Scientist: The target is the FAD-binding domain of rice respiratory burst oxidase homolog protein B: RLFRSHDAVGIQKVAVYPGNVLALYMSKPPGFRYRSGQYIFIKCTAVSPYEWHPFSITSAPGDDYLSVHIRTRGDWTSRLRTVFSEACRPPTEGESGLLRADLSKGITDEKARFPKLLVDGPYGAPAQD

The starting design is an 88-residue minibinder: SRALEEFKEAIGDFYDEMRAIEVKYVGRGGDADRMERIFEKLNDVVEEAAAFVEANEGKEEVDEDIIADFKRRLSEVIEEAKELLRNQ

Folding the sequences together gives this model.
């Protein structure tokens, strides 16, 4: 058992896809390692000071970021999508509606706009190759 | 109030415990869908509890019987998760 607390993560990129999917691309916490098929818990204090929700990790283990793709299914995910959408101003890129923020490219102001996320994980059995 | 602040802390403790149970159950090969449904029950109770907390934030007094009922409901969900883990 580790005595490590939950990690706060920085948001690097935000995309909104058709079908009410919110994609969040986060900085990896220090020492964070995972395998394909694992999941994390996310807490967003702007949405709920208490709730943790599990999401499969959608980035590859070798990527220099951590991503999840979150389909709107209930109150918490709807509120999450709303708060991130309000934190972004849509760029005019792509009618597929995708890129709302990319801090590596200066598409939006990173510090004043994004709610805090806490990440706990990774968990789960890795997927088979 | 103090009772409300203690309840906020208790909600967090329920989540810490629930996450630990889920990690053990799924890590031992348990059916993730079954455990996720129990986690959803916890989330549903917490949404109601969070609304109660928000409505009473800053008040000097709070209905502690309602807090006790929320705690009982949260404990029942945790016990359901523990039973699933024990039967694994």
């Amino acid at each position: 058992r580790l005595f490590r607390s939950h990690d706060a993560v920085g948001i690097q990129k935000v995309a909104v896809y058709p079908g009410n999917v919110l994609a969040l691309y986060m900085s990896k916490p220090p020492g964070f390692r995972y395998r394909s098929g694992q999941y994390i818990f996310i807490k967003c204090t702007a949405v709920s000071p208490y709730e943790w929700h599990p999401f499969s990790i959608t980035s590859a283990p070798g990527d220099d970021y951590l991503s999840v793709h979150i389909r709107t299914r209930g109150d918490w995910t709807s509120r999450l999508r709303t708060v991130f959408s309000e934190a972004c101003r849509p760029p005019t890129e792509g009618e597929s509606g995708l890129l709302r923020a990319d801090l590596s490219k200066g598409i939006t102001d990173e510090k004043a706009r994004f709610p805090k996320l806490l990440v706990d994980g990774p968990y789960g059995a890795p997927a088979q190759d | 109030s103090r009772a409300l602040e203690e309840f906020k802390e208790a909600i967090g403790d329920f989540y810490d415990e629930m996450r630990a149970i889920e990690v053990k159950y799924v890590g031992r090969g348990g059916d993730a869908d079954r455990m996720e449904r129990i986690f959803e029950k916890l989330n549903d109770v917490v949404e109601e509890a969070a609304a109660f907390v928000e409505a009473n934030e800053g008040k000097e007094e709070v209905d502690e019987d309602i807090i006790a009922d929320f705690k009982r409901r949260l404990s029942e969900v945790i016990e359901e998760a523990k039973e699933l883990l024990r039967n694994q």

Where do they meet?

Colleague: Binder helices 1 and 2 cover the target's strand residues Phe41, His53 and Asp120 and loop residues Tyr50, Glu51, Trp52 and Tyr123. These structures and all binding effects, however plausible, are computed rather than measured.

Scientist: Binder Glu47, on helix 2, lies near the target's acidic Glu51 and Asp75. Is Glu47Asn expected to keep, gain or lose binding?

Colleague: Likely to keep it. Asparagine hydrogen-bonds to target Asp75, but removing the like charge apparently achieves little. The start remains the working design.

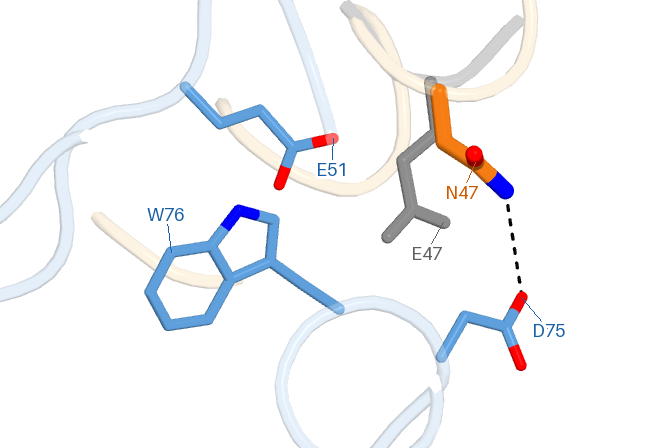
Glu47Asn near target Glu51 and Asp75, with the old side chain gray, the new orange and target residues blue. In every panel, a dashed line is a polar contact in that particular model; a bond that most other predictions lack is treated as absent in the text.

Scientist: Binder Val23, on helix 1, rests against target Tyr123. Does Val23Arg weaken binding?

Colleague: No, predicted binding is about the same, and valine stays. Arginine hydrogen-bonds to Tyr123 but approaches target Arg4, so repulsion may cancel the benefit.

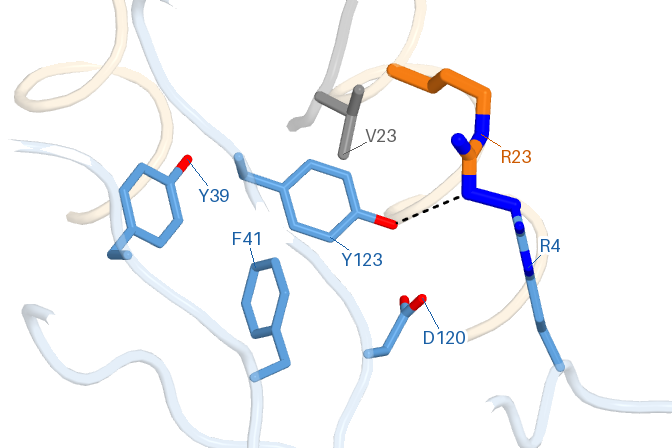
Val23Arg with target Arg4, Asp120 and Tyr123.

Scientist: Binder Ile11 and Ala50, on helices 1 and 2, both touch target Tyr50. How would binding shift with Ile11Tyr and Ala50Phe?

Colleague: It is predicted to weaken greatly. The mutant cannot be placed reliably, so contacts offer no explanation, though the added rings may crowd Tyr50.

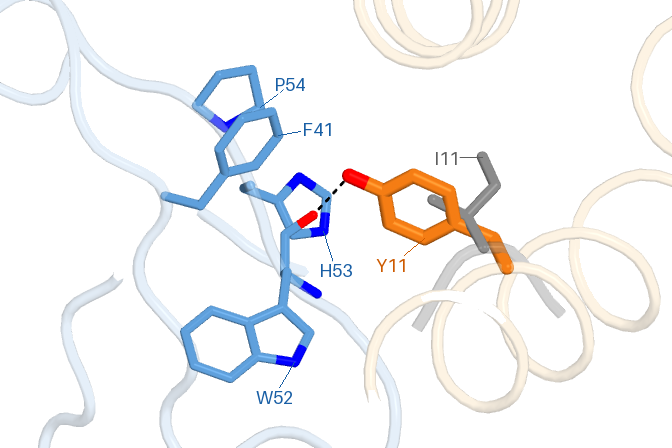
Ile11Tyr, with the old binder overlaid on the new pose, and target Phe41, Trp52 and His53.

Scientist: Binder Tyr15, on helix 1, contacts target Tyr50, Glu51 and Trp52, while Asn43, on helix 2, meets target His53. Should the mutant with Tyr15Asn and Asn43Tyr keep, gain or lose binding?

Colleague: It is expected to keep it, and is not carried forward. Asn15 only grazes the loop, but Tyr43 contacts target Glu51, Trp52 and His53 and hydrogen-bonds to Trp52's backbone. One ring may compensate for the other.

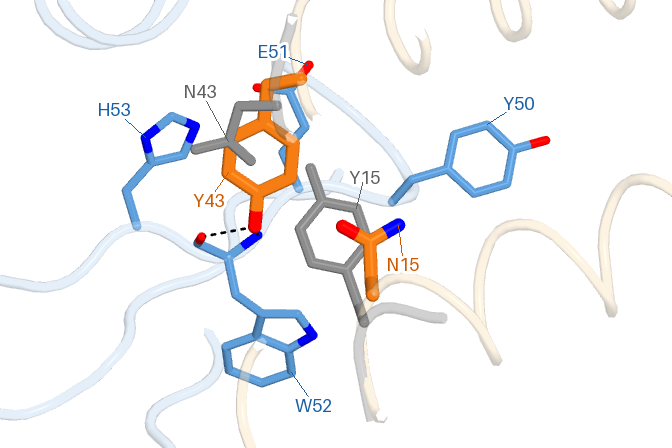
Asn43Tyr and Tyr15Asn with target Tyr50 through His53.

Scientist: Binder Val53, on helix 2, brushes target Tyr50. Do Ile11Trp, Asn43Thr and Val53Tyr, all at positions facing target Tyr50 or His53, weaken binding?

Colleague: Yes, predicted binding is weaker, with no dependable placement. Excess bulk around Tyr50 is plausible, but no single mutation can be blamed.

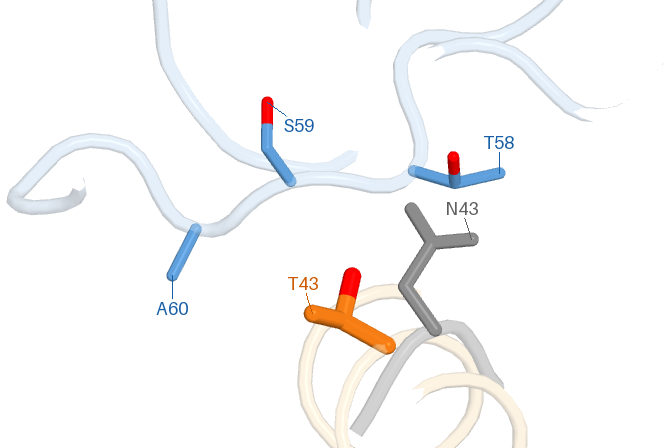
Asn43Thr, with the old binder overlaid on the new pose, and target Thr58, Ser59 and Ala60.

Scientist: Binder Arg19, on helix 1, lies against target Phe41 and Trp52 and salt-bridges Asp120. Binder Val53 skims target Tyr50, and Val77, on helix 3, makes no steady contact. How would binding shift with Arg19Lys, Val53Leu and Val77Ala?

Colleague: It is predicted to strengthen greatly, making this the working design. Lys19 keeps arginine's partners, and Leu53 settles against Tyr50. Binder Val26 and Phe39 also gain contact with target Tyr39 and Pro54, respectively. Leucine's longer reach may help, although no mutation is isolated here.

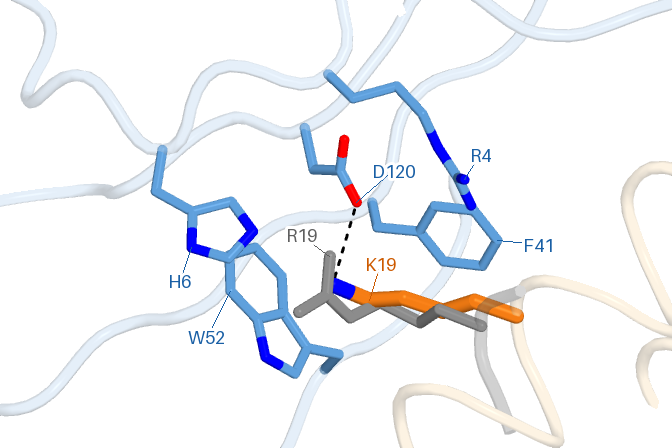
Arg19Lys with target Phe41, Trp52 and Asp120.

Scientist: Binder Lys19 pairs with target Asp120, Glu22 on helix 1 touches target Tyr39 and Phe41, and binder Ala50 meets target Tyr50. Would Lys19Leu, Glu22Tyr and Ala50Phe keep, gain or lose binding?

Colleague: A large loss is expected, and the binder's position becomes uncertain. Ala50Phe again accompanies a steep drop, suggesting limited room there, though the salt bridge is also removed.

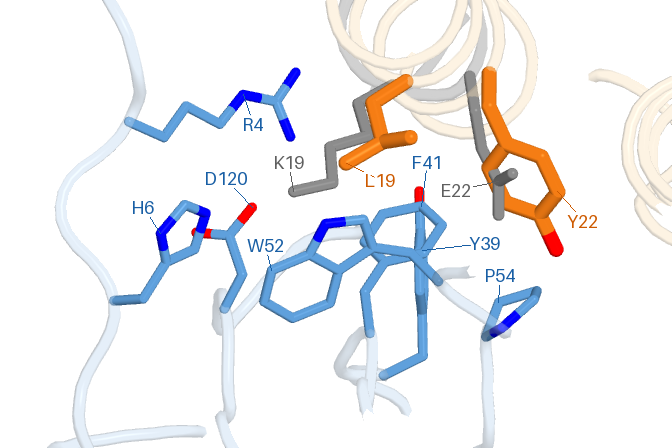
Lys19Leu and Glu22Tyr with target Tyr39, Phe41, Trp52 and Asp120.

Scientist: Starting from those same contacts, do Lys19Arg, Glu22Arg and Ala50Glu make a weaker binder?

Colleague: Yes, far weaker in the prediction, with no trustworthy arrangement to inspect. Burying a charge against target Tyr50 could be costly, but the other mutations may contribute.

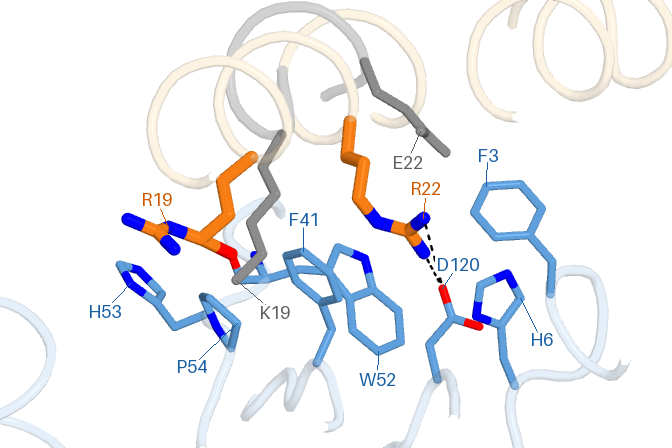
Lys19Arg and Glu22Arg, with the old binder overlaid on the new pose, and target Phe41, Trp52 and Asp120.

Scientist: Binder Phe39, on helix 2, touches target Phe41 and Pro54, while binder Lys19 holds its salt bridge. How would binding respond to Lys19Leu and Phe39Leu?

Colleague: Predicted strength hardly shifts, but the binder sits differently. Both leucines meet target His69, and Leu39 also meets target Thr58. This says little about leucine's fit at the original site, and the working design stays.

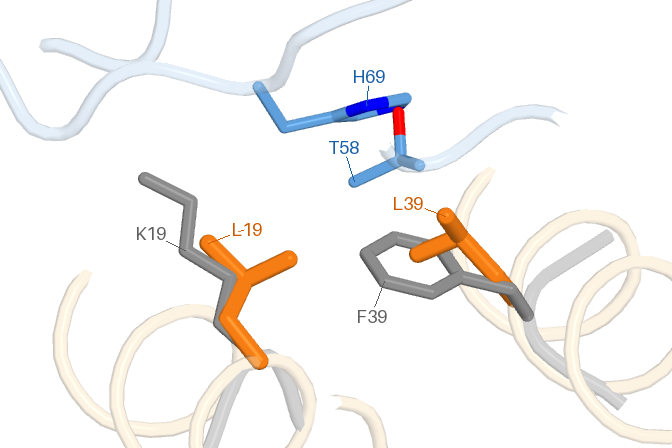
Lys19Leu and Phe39Leu, with the old binder overlaid on the new pose, and target Thr58 and His69.

Scientist: Binder Val26, on helix 1, contacts target Tyr39, and binder Phe39 covers target Phe41 and Pro54. Is binding kept, gained or lost with Val26Met and Phe39Val?

Colleague: A loss is predicted. Met26 only skims Tyr39, and Val39 has no steady target contact. Valine is probably too short to replace the ring, though either mutation could matter.

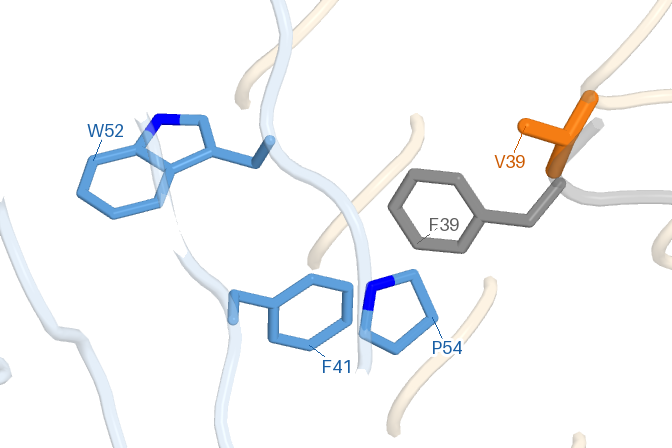
Phe39Val with target Phe41, Trp52 and Pro54.

Scientist: Binder Tyr15 lines the target's Tyr50 loop, and Gly27, on helix 1, grazes target Ala125 and Pro126. Binder Asn43 now hydrogen-bonds to target His53 and Trp52's backbone. Do Tyr15Arg, Gly27Ile and Asn43Leu weaken binding?

Colleague: Yes, the predicted weakening is large, and placement is unreliable. Leucine cannot make those hydrogen bonds, and nothing replaces the lost ring, which may leave the loop unsupported.

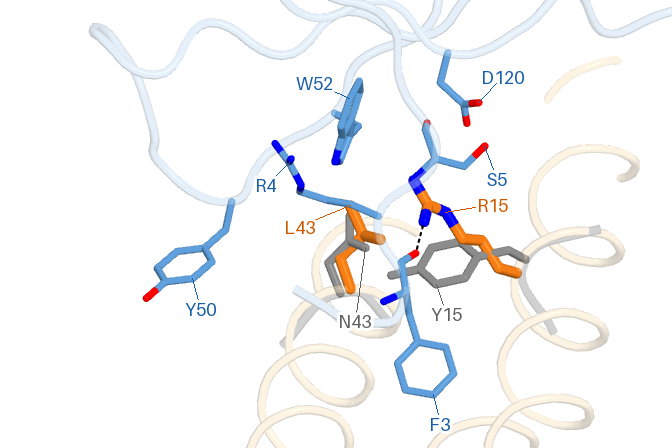
Tyr15Arg and Asn43Leu, with the old binder overlaid on the new pose, and target Tyr50, Trp52 and Asp120.

Scientist: Binder Glu40, on helix 2, forms a salt bridge with target Arg73. How would Glu40Asp shift binding?

Colleague: Predicted binding probably weakens, though with some doubt. Aspartate keeps the charge but scarcely reaches Arg73, presumably because it is one carbon shorter.

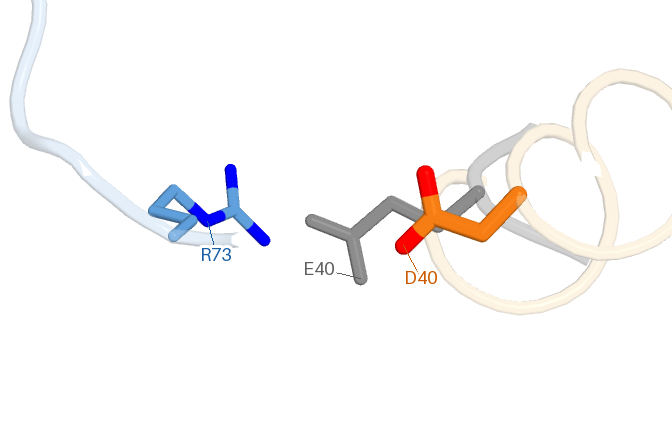
Glu40Asp with target Arg73.

Scientist: Binder Leu4, on helix 1, has no steady target contact, while Glu22 lies against target Tyr39 and Phe41. Should Leu4Met with Glu22Arg keep, gain or lose binding?

Colleague: A large loss is computed. Met4 remains unengaged, while Arg22 hydrogen-bonds to target Tyr39 and contacts Phe41 and Pro54. Binder Val26, Phe39 and Asn43 lose interactions, but the contacts do not clearly explain so large a drop.

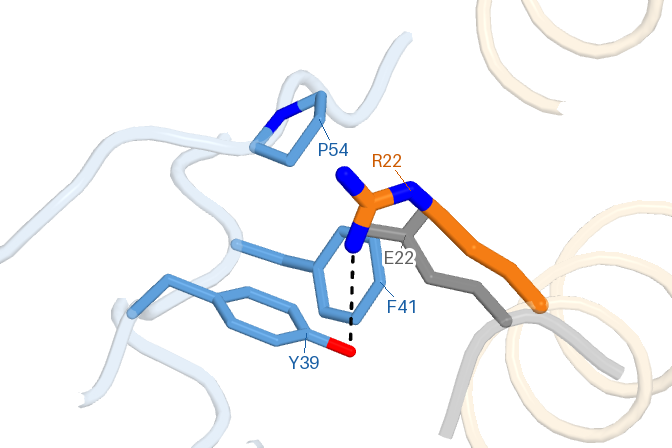
Glu22Arg with target Tyr39, Phe41 and Pro54.

Scientist: Binder Tyr15 rests on target Tyr50, Glu51 and Trp52. Does Tyr15Phe alone weaken binding?

Colleague: Yes, predicted binding is far weaker. Phenylalanine touches the same residues, but the binder shifts, and its Lys8, Glu22 and Val26 lose contacts. The hydroxyl may help position this design, although the earlier mutant with Tyr43 tolerates losing Tyr15.

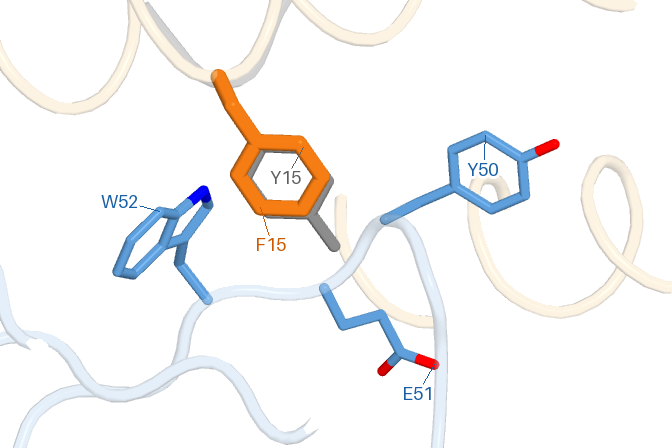
Tyr15Phe with target Tyr50, Glu51 and Trp52.

Scientist: Binder Glu22 touches target Tyr39 and Phe41, and binder Glu47 still faces target Glu51 and Asp75. How would binding shift with Glu22Arg and Glu47Lys?

Colleague: It is predicted to strengthen, and both mutations enter the working design. Arg22 again hydrogen-bonds to Tyr39, while Lys47 salt-bridges Asp75. Since Glu22Arg fares poorly alongside Leu4Met, turning repulsion into attraction at position 47 is the likelier cause, though Glu47Lys is not isolated.

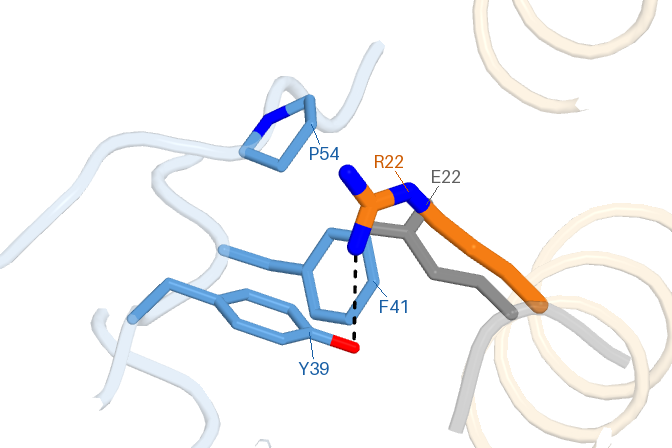
Glu22Arg with target Tyr39, Phe41 and Pro54.

Scientist: Binder Arg22 now lies across target Tyr39, Phe41 and Pro54. Is Arg22Tyr expected to keep, gain or lose binding?

Colleague: A gain is expected, so this becomes the working design. Tyrosine keeps those partners without the hydrogen bond, suggesting that a ring suits this largely nonpolar patch. Binder Val23 also reaches target Phe41, and binder Glu36 salt-bridges target Arg73.

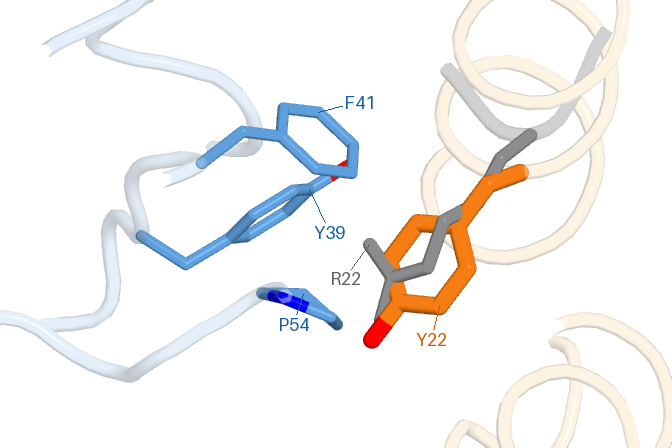
Arg22Tyr with target Tyr39, Phe41 and Pro54.

Scientist: Which design is best overall?

Colleague: That one, predicted to bind far better than the start, and carrying Arg19Lys, Glu22Tyr, Glu47Lys, Val53Leu and Val77Ala: SRALEEFKEAIGDFYDEMKAIYVKYVGRGGDADRMERIFEKLNDVVKEAAAFLEANEGKEEVDEDIIADFKRRLSEAIEEAKELLRNQ

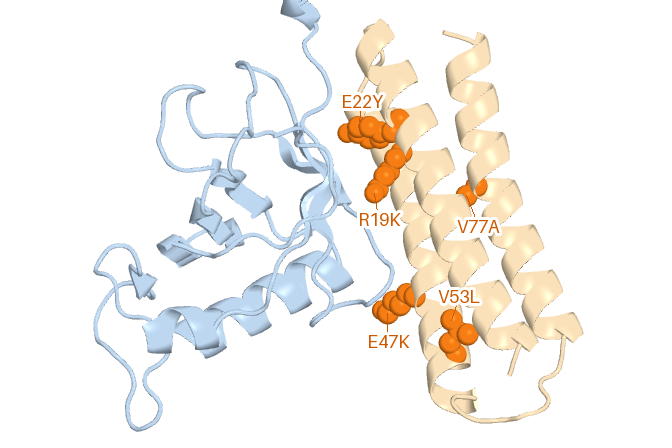
The final complex, with the target pale blue, the binder pale orange and side chains that differ from the start as orange spheres.

Scientist: What does this target want from a binder?

Colleague: The predictions favor close packing around its aromatic residues. Target Tyr50 is surrounded by binder Lys8, Ile11, Tyr15, Val46, a small Ala50 and Leu53. The target patch of Tyr39, Phe41, Trp52 and Pro54 favors rings at binder positions 22 and 39, supported by Val23, while the binder's polar Asn43 sits against target His53.

Around these, the predictions favor complementary charges: binder lysines at 19 and 47 for target Asp120 and Asp75, and glutamates at 36 and 40 for target Arg73 and His53. They disfavor Tyr15Phe and probably a shorter acid at 40. Combined mutations also argue, less directly, against bulk or charge at binder position 50, large rings at 11 and a small side chain at 39.